Scientist: What is the target?

Colleague: A bacterial metal-binding protein, or possibly one domain of it. The site is mostly loops, with several cysteines, tyrosines and positively charged side chains.

Scientist: The target sequence is MGDDVQKITPYLTLALEKGADNAKIIDVASIITAPWVRLKCQFGCYGYGRSLCCPPHTPTPEQTRQVLDSYTHALLLHLHWRKGYTVLQKFNEMVVALETTIFLDGYYKAWAMGSGPCRICKTCNTTGTCLHADRARPAMEACGIDVFATARGNDFPLRVVRTHKEERNIFGIVLVE

Our starting design, a 79-residue minibinder, is NKEAIRFMIKLFQEGNSPDMADIIEYVKEKFPDISEEEADEIFWQVRDFLASAANSGSPLLKRNMTLEEMVDYVDDQLD

Backbone model:
């Protein structure tokens, strides 16, 4: 474990204290992007075209890969979730707060991506600029990340979800350096 | 209140105006006993349910749900 990883390790403890069920430092090279991810947003998500945090307003998978190529380490954050949008809202807020902490500690490129739709505005200002750009962040999937494959490749314990009543695996990430 | 949830889901599925404040007002007009807080919670839960990202598994799970199954799911989420 290199000196850079050791400096990032305290943020894992912070994430767990703030409500993540699991957290790992991952190599950004292990993050998988794929063009099919955007298709499932376009043809399966109410938010497509209705939010600045959803496609087509978010980076394409190729653009996301170019962004990822400027980093080496990230914090992948995991939540077991069964119900309650407010739980998901608080998880995303924690991921963004962690970005802020990391940035203020000197990691000037720190960047968060959350899970699910933006939960800030009831109606998104899609014809203008984001009114909450300081804390609105797109989901990993909205940026073309294959979250399931990325999490599996990093040894997160995943269960196949087969019914809407089952507990789900929710992920957020902070690109650190 | 399952009736308010059902009404809200139908309003979202009709693909009407993006002005979401109107949706909440329609629900409050239809169900005058509903509190502002309750209507707001239903709004966010319905929108979150319908706006799931592809890799969360939600699009596949919603594909075969009946309206009543969606209503029951959202109602359980509010508890």
């Amino acid at each position: 474990m290199g000196d850079d990883v050791q400096k990032i390790t305290p943020y894992l403890t912070l994430a767990l204290e703030k409500g993540a069920d699991n957290a790992k430092i991952i190599d950004v090279a292990s993050i998988i992007t794929a063009p099919w991810v955007r298709l499932k947003c376009q043809f399966g998500c109410y938010g497509y075209g209705r939010s600045l945090c959803c496609p087509p307003h978010t980076p394409t998978p190729e653009q996301t890969r170019q962004v990822l190529d400027s980093y080496t380490h990230a914090l992948l954050l995991h939540l077991h979730w069964r119900k309650g949008y407010t739980v998901l809202q608080k998880f995303n807020e924690m991921v963004v707060a962690l970005e802020t902490t990391i940035f203020l500690d000197g990691y000037y490129k720190a960047w968060a991506m959350g899970s699910g739709p933006c939960r800030i505005c009831k109606t998104c200002n899609t014809t203008g600029t984001c009114l909450h750009a300081d804390r609105a962040r797109p989901a990993m999937e909205a940026c073309g990340i294959d979250v399931f494959a990325t999490a599996r490749g990093n040894d997160f314990p995943l269960r196949v979800v087969r019914t809407h009543k089952e507990e789900r695996n929710i992920f957020g990430i902070v690109l650190v350096e | 209140n399952k009736e308010a949830i059902r009404f809200m889901i139908k309003l979202f599925q009709e693909g009407n105006s993006p002005d979401m404040a109107d949706i909440i007002e329609y629900v409050k007009e239809k169900f005058p006993d509903i509190s502002e807080e309750e209507a707001d919670e239903i709004f966010w839960q319905v929108r979150d349910f319908l706006a799931s990202a592809a890799n969360s598994g939600s699009p596949l799970l919603k594909r075969n749900m009946t309206l009543e199954e969606m209503v029951d799911y959202v109602d359980d989420q509010l508890d």

How do they meet?

Colleague: The structures and every change in binding are computed, not measured. The binder's third helix lies against the target's Tyr46, Tyr85 and the loop from Pro117 to Lys122. The following binder loop and fourth helix reach the target's Arg162 to Arg168 and Trp81 to Gly84.

Scientist: How's binding affected by E41Q?

Colleague: Negatively, with a large predicted drop. The binder's Glu41, in the third helix, only grazes the target's Tyr85, yet glutamine leaves no reliable pose. Losing negative charge near a positive site may matter, but that faint contact doesn't explain it. We keep the starting design.

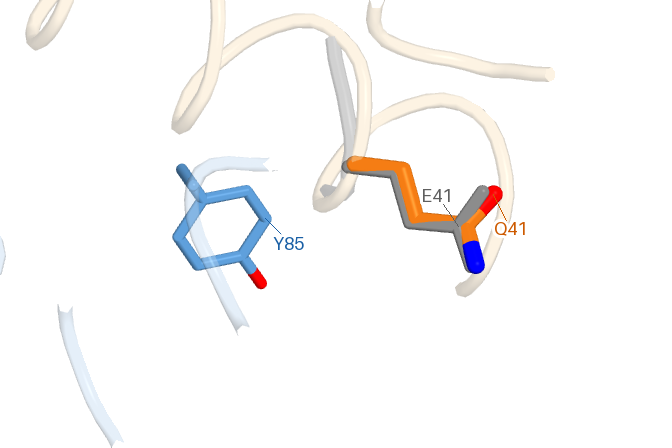
E41Q laid onto the earlier pose beside the target's Tyr85, with the old side chain gray, the new one orange and target residues blue. Here and below, any dashes link polar atoms that lie close in one sampled model; the description keeps to bonds found in a majority of the models.

Scientist: Is the Q45E variant worth pursuing for binding?

Colleague: Yes, it's predicted to bind better and becomes the current lead. Glu45, in the same helix, keeps glutamine's hydrogen bond to the target's Tyr85 backbone and also rests against that residue. The binder's Gln77 loses its bond to the target's Arg82 backbone, but closer packing and added negative charge may outweigh that.

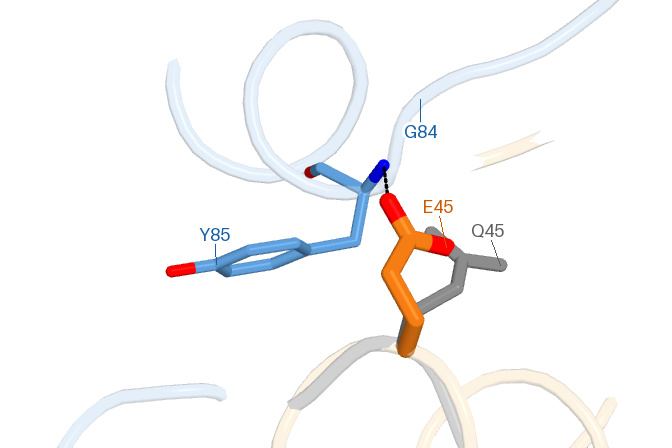
Q45E with the target's Gly84 and Tyr85.

Scientist: Is the binder worse after W44Y/P59S than the current lead?

Colleague: Yes, it's predicted to bind far worse, with no dependable pose. The binder's Trp44 spans the target's Tyr85, Arg119, Cys121 and Lys122, while its loop residue Pro59 just brushes the target's Lys40. Tyrosine offers less surface and serine loosens the backbone, so either could be responsible.

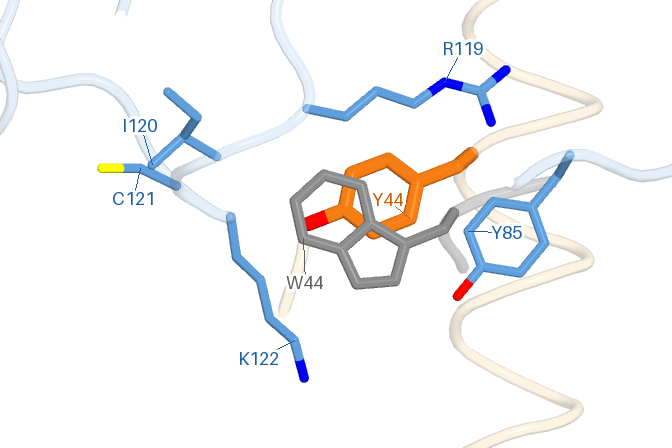
W44Y with the target's Tyr85 and Arg119 through Lys122.

Scientist: I'm thinking about F43L/D79Q. Worth it?

Colleague: Probably not; binding is predicted to fall sharply, and again the pose is uncertain. In the lead, the binder's Phe43 lies against the target's Lys122, and its terminal Asp79 skims the target's Lys83. The pair removes both a flat ring suited to lysine's hydrocarbon stem and a negative charge, and I can't separate those effects.

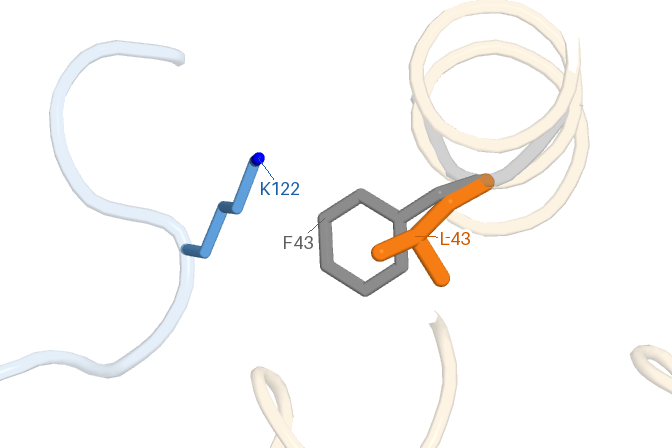
F43L laid onto the earlier pose beside the target's Lys122.

Scientist: How's binding affected by A51S?

Colleague: Positively, in the prediction, so it joins the current lead. Serine, at the end of the third helix, sits against the target's Pro117 as alanine does. The gains come further along: the binder's Ser58 packs against the target's Arg168 and hydrogen-bonds to the Asn169 backbone, while its Pro59 meets the target's Phe148. A small polar residue here may help settle that loop.

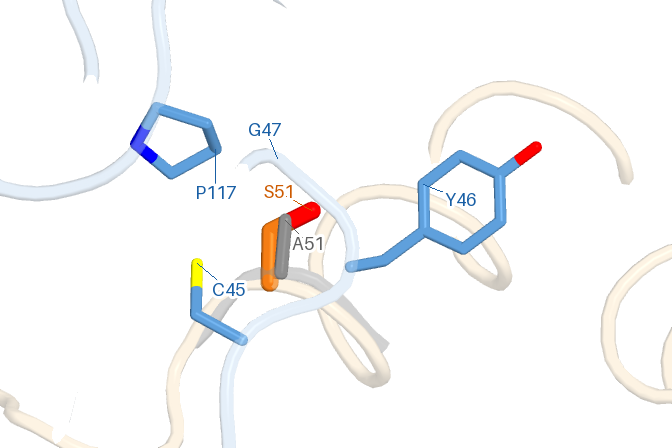
A51S with the target's Cys45, Tyr46, Gly47 and Pro117.

Scientist: Is F12N/M65K worth pursuing?

Colleague: No, it's expected to bind much worse. The binder's Phe12, in the first helix, packs against the target's Tyr46, which asparagine hardly reaches. Its loop residue Met65 rests on the target's His164, whereas lysine finds no lasting contact. Those new Ser58 and Pro59 contacts also disappear. Both mutations replace hydrophobic surface, so either could be costly.

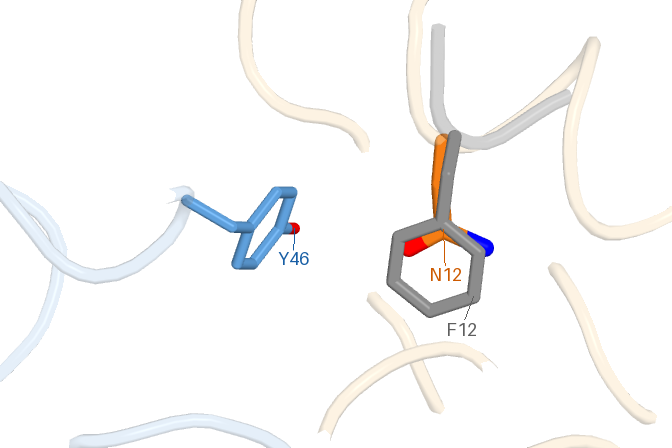
F12N with the target's Tyr46.

Scientist: Does L50Y make a worse binder than the current lead?

Colleague: Yes, it's predicted to bind worse. This third-helix position keeps its backbone hydrogen bond with the target's Tyr46. However, the binder's Arg47 loses its bonds to the target's Cys121 and Lys122 backbones and ends up near the like-charged Arg119. The bulkier ring may be disturbing how the helix sits.

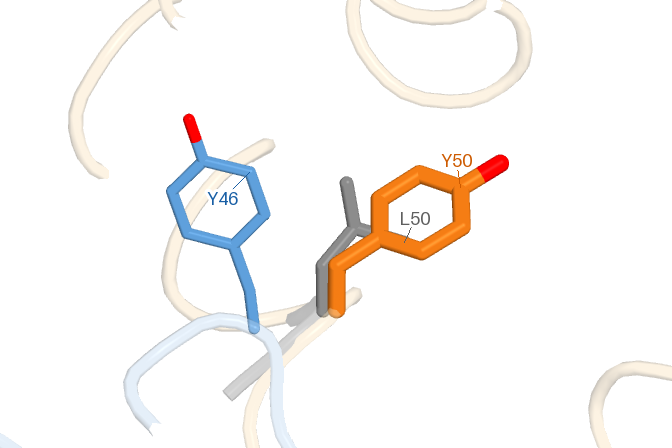
L50Y with the target's Tyr46.

Scientist: What about S17Y/A53T? Worth it?

Colleague: Probably, yes. A gain in binding is predicted, and both go into the current lead. Both are binder loop positions. Residue 17 has no stable target contact before or after, and residue 53 trades packing against the target's Gly44 for glancing contacts with Lys40, Cys45 and Glu141. That doesn't explain the gain, and neither mutation can be credited alone.

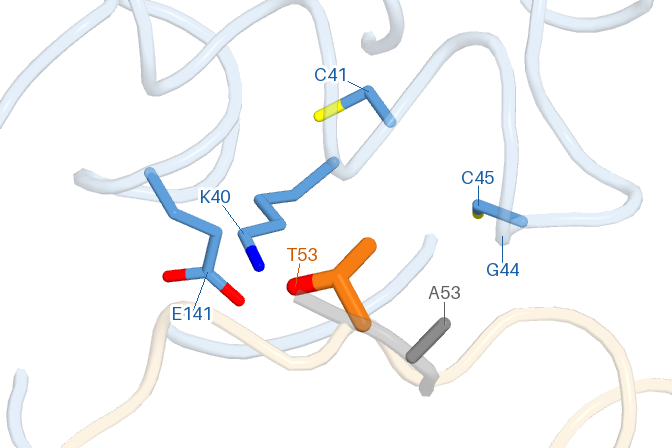
A53T with the target's Lys40, Cys41, Gly44, Cys45 and Glu141.

Scientist: How's binding affected by N55Q/L61I?

Colleague: Negatively, according to the prediction. In the binder's loop, Asn55 only brushes the target's Glu141, whereas Gln55 hydrogen-bonds to the Asn169 backbone. Ile61 packs along the target's Val161 to His164, where leucine has no consistent contact. But the binder's Ser58 loses its own Asn169 bond and its packing against Val161 and Arg168, so the new contacts may displace more useful ones.

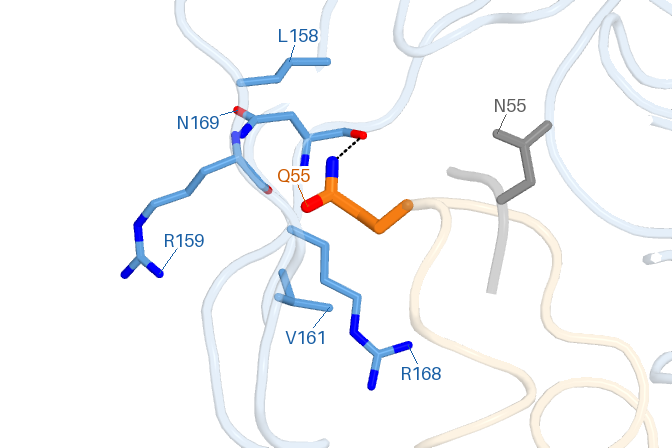
N55Q, with the old binder laid onto the new pose, near the target's Val161, Arg168 and Asn169.

Scientist: Is the D48E variant worth pursuing?

Colleague: Not for binding; it's predicted to be about the same, so Asp48 stays. Either acid at this third-helix position forms a salt bridge with the target's Arg119 and packs against Tyr85 and Pro117. The longer glutamate also reaches the target's Leu88, while the binder's Met20 loses its packing against Thr123. There seems to be room for either length.

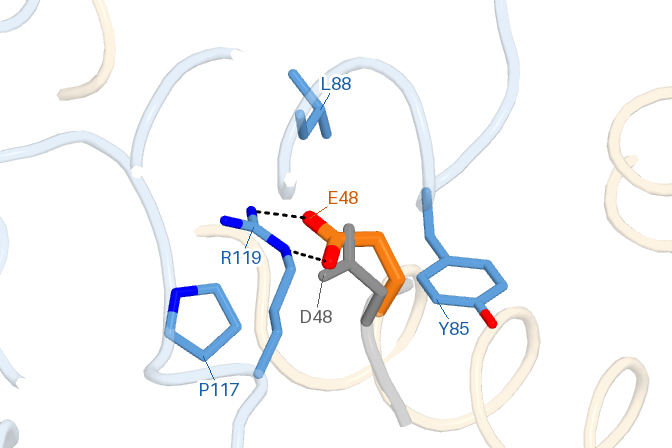
D48E with the target's Tyr85, Leu88, Pro117 and Arg119.

Scientist: Is the binder worse after R47Y/G57V than the current lead?

Colleague: Yes, much worse in the prediction, and the pose moves. The binder's Arg47 hydrogen-bonds to the target's backbone at Cys118, Cys121 and Lys122. Tyrosine packs against Tyr46 and Pro117 but makes none of those bonds. In the binder's loop, Gly57 skims a patch around the target's Phe148, while valine leans on Val161. I suspect the lost bonds, though valine could also strain the loop.

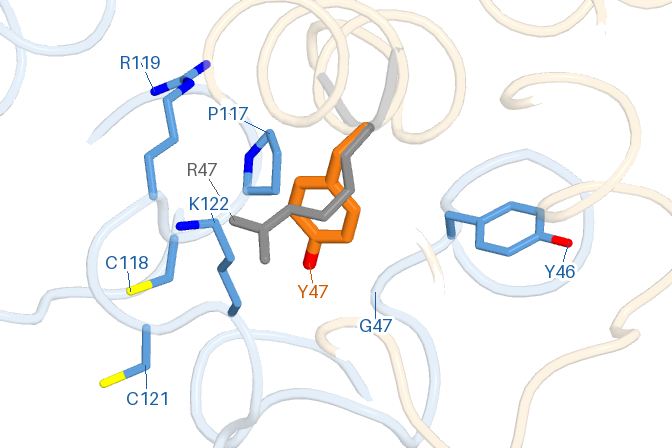
R47Y with the target's Tyr46, Pro117, Cys118, Cys121 and Lys122.

Scientist: I'm considering W44Q. Worth it?

Colleague: Probably not; a steep fall in binding is predicted. Glutamine keeps tryptophan's contact with the target's Tyr85 but loses Arg119 and Lys122, and the binder's Arg47 gives up its bond to the Lys122 backbone. As a lone mutation, this suggests the broad ring matters for bridging those residues, which also fits the candidate carrying W44Y.

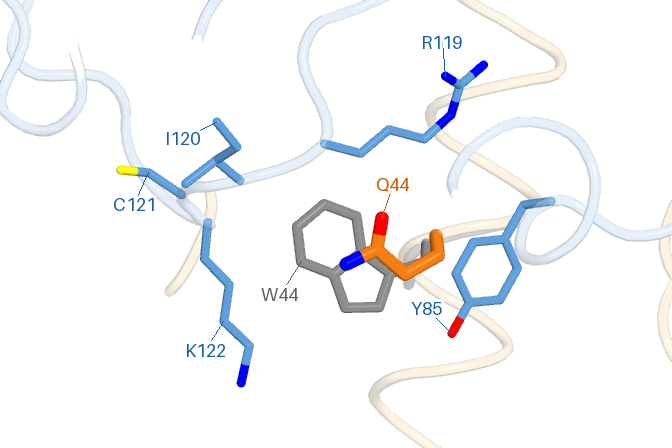
W44Q with the target's Tyr85 and Arg119 through Lys122.

Scientist: How's binding affected by F12Y?

Colleague: Negatively, and the predicted loss is large. The ring still meets the target's Tyr46, but the binder's Met20 loses its backbone bond to Thr123, and its Ser58 lets go of Arg168 and Asn169. The added hydroxyl may be hard to accommodate. Together with the candidate carrying F12N, this hints that polar groups fit poorly here.

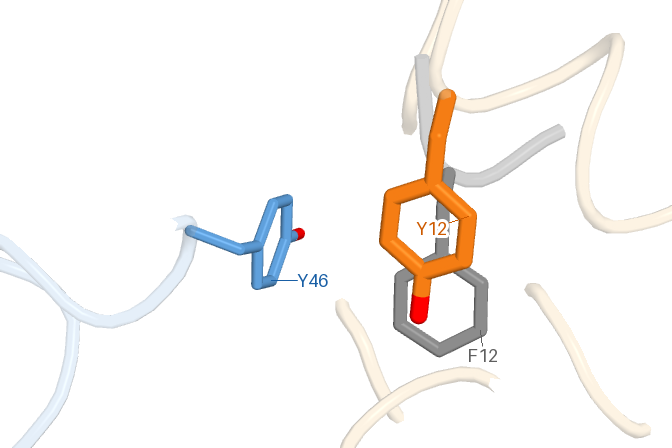
F12Y with the target's Tyr46.

Scientist: Is D40E worth pursuing for binding?

Colleague: No, it's predicted to bind far worse. Glutamate keeps this third-helix position's salt bridge to the target's Lys122 and adds packing there, but the binder's Met20 loses both its bond and its packing with the target's Thr123. Perhaps the extra length pushes the neighboring surfaces apart, even with the charge preserved.

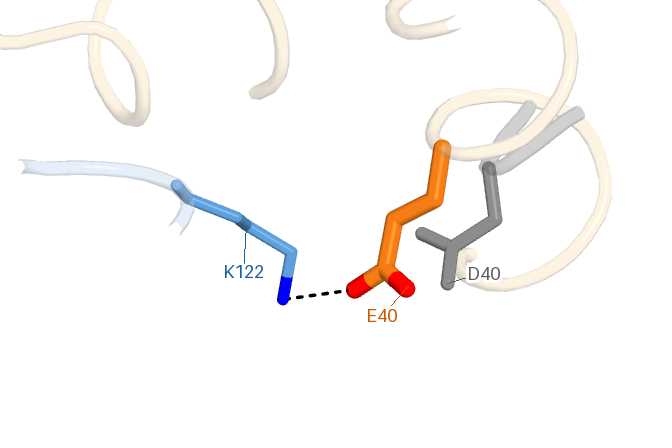
D40E with the target's Lys122.

Scientist: Does D48T/S56E leave us with a worse binder than the current lead?

Colleague: Yes, a far worse one by prediction. Threonine at binder position 48 still touches the target's Tyr85 but loses Pro117 and the Arg119 salt bridge. Loop position 56 goes from grazing the target's Val147 and Phe148 to packing against Trp81, and the binder's Ser58 loses its Asn169 bond. Since glutamate is tolerated at 48, the missing charge is a plausible cause, but S56E may contribute.

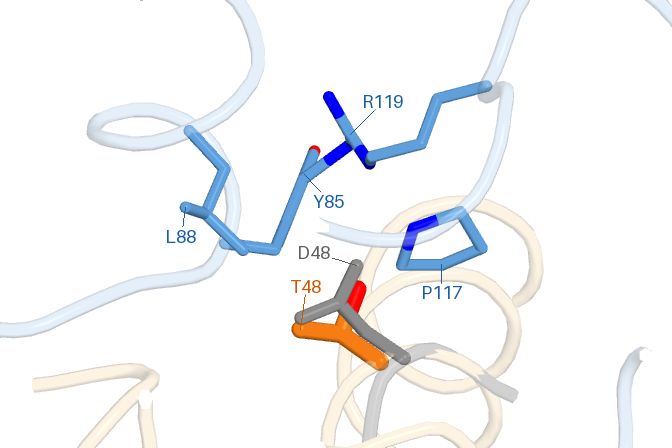
D48T with the target's Tyr85, Leu88, Pro117 and Arg119.

Scientist: I'm thinking about Q77W. Worth it?

Colleague: Probably not; binding is predicted to drop a long way. The binder's Gln77, in the fourth helix, packs against the target's Trp81 and Lys83 and bonds to the Gly84 backbone. Tryptophan lies against Arg82, Lys83 and Arg168, with a backbone bond to Gly84. The pose shifts, and the binder's Arg47 loses its bonds to Cys121 and Lys122, suggesting that bulk here dislodges distant contacts.

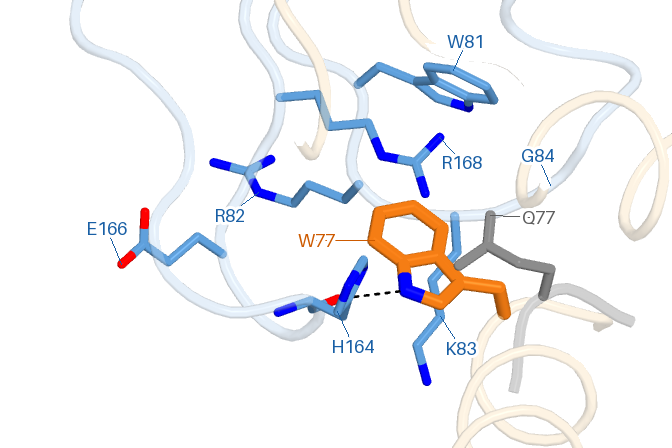
Q77W with the target's Trp81 through Gly84, His164 and Arg168.

Scientist: How's binding affected by A54R?

Colleague: Negatively, with a large predicted loss. The binder's Ala54, in the loop, has no regular target contact, and arginine only skims the target's Phe43, Gly44 and Tyr46. The binder shifts, its Met20 leaves Thr123, and its Arg47 loses the Cys121 bond and nears Arg119. Added bulk or positive charge could be the cause.

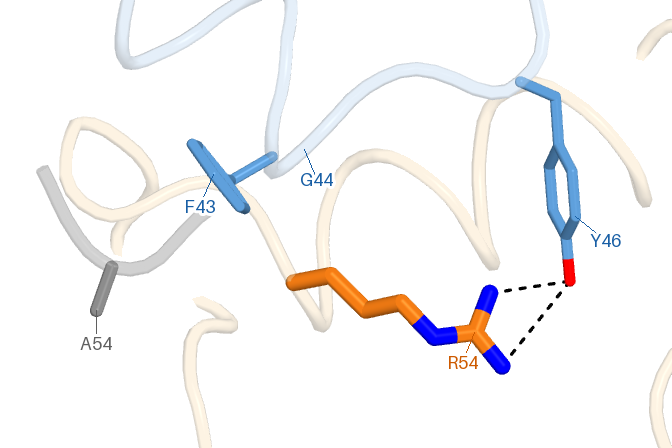
A54R, with the old binder laid onto the new pose, near the target's Phe43, Gly44 and Tyr46.

Scientist: Which design is best overall?

Colleague: The one carrying S17Y/Q45E/A51S/A53T. It's predicted to bind far better than the start, with a confidently modelled interface. Its sequence is NKEAIRFMIKLFQEGNYPDMADIIEYVKEKFPDISEEEADEIFWEVRDFLSSTANSGSPLLKRNMTLEEMVDYVDDQLD

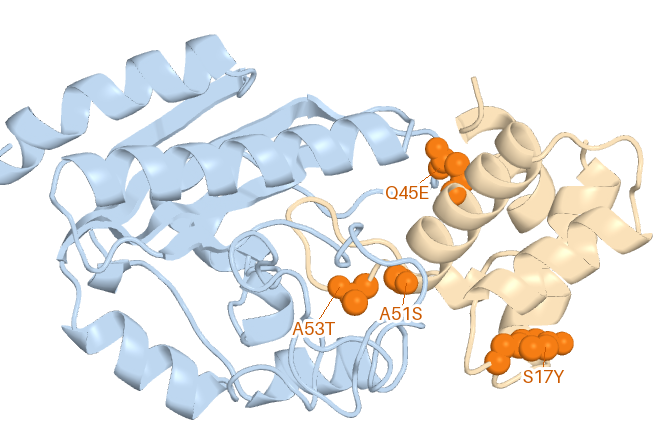
The final complex, with the target pale blue, the binder pale orange and side chains that differ from the start as orange spheres.

Scientist: So what does this target want from a binder?

Colleague: The predictions favor a third helix fitted closely to the target's Pro117 to Lys122 loop. On the binder, that means Trp44's broad ring, Arg47 donating hydrogen bonds to the target's backbone, a short acid at 40 for Lys122 and either acid at 48 for Arg119. They also favor glutamate at 41 and 45 near the target's Tyr85, serine at 51 against Pro117 and phenylalanine at 12 against Tyr46. Phe43 looks worth keeping, and Tyr17 with Thr53 is favored, though that evidence comes from paired mutations.

They disfavor polar groups at binder position 12, a smaller side chain at 44, extra length at 40 and bulky replacements at 50, 54 or 77. Weaker candidates often gain a local contact while loosening the binder's Met20, Arg47 or Ser58, so the predictions favor mutations that leave those residues in place.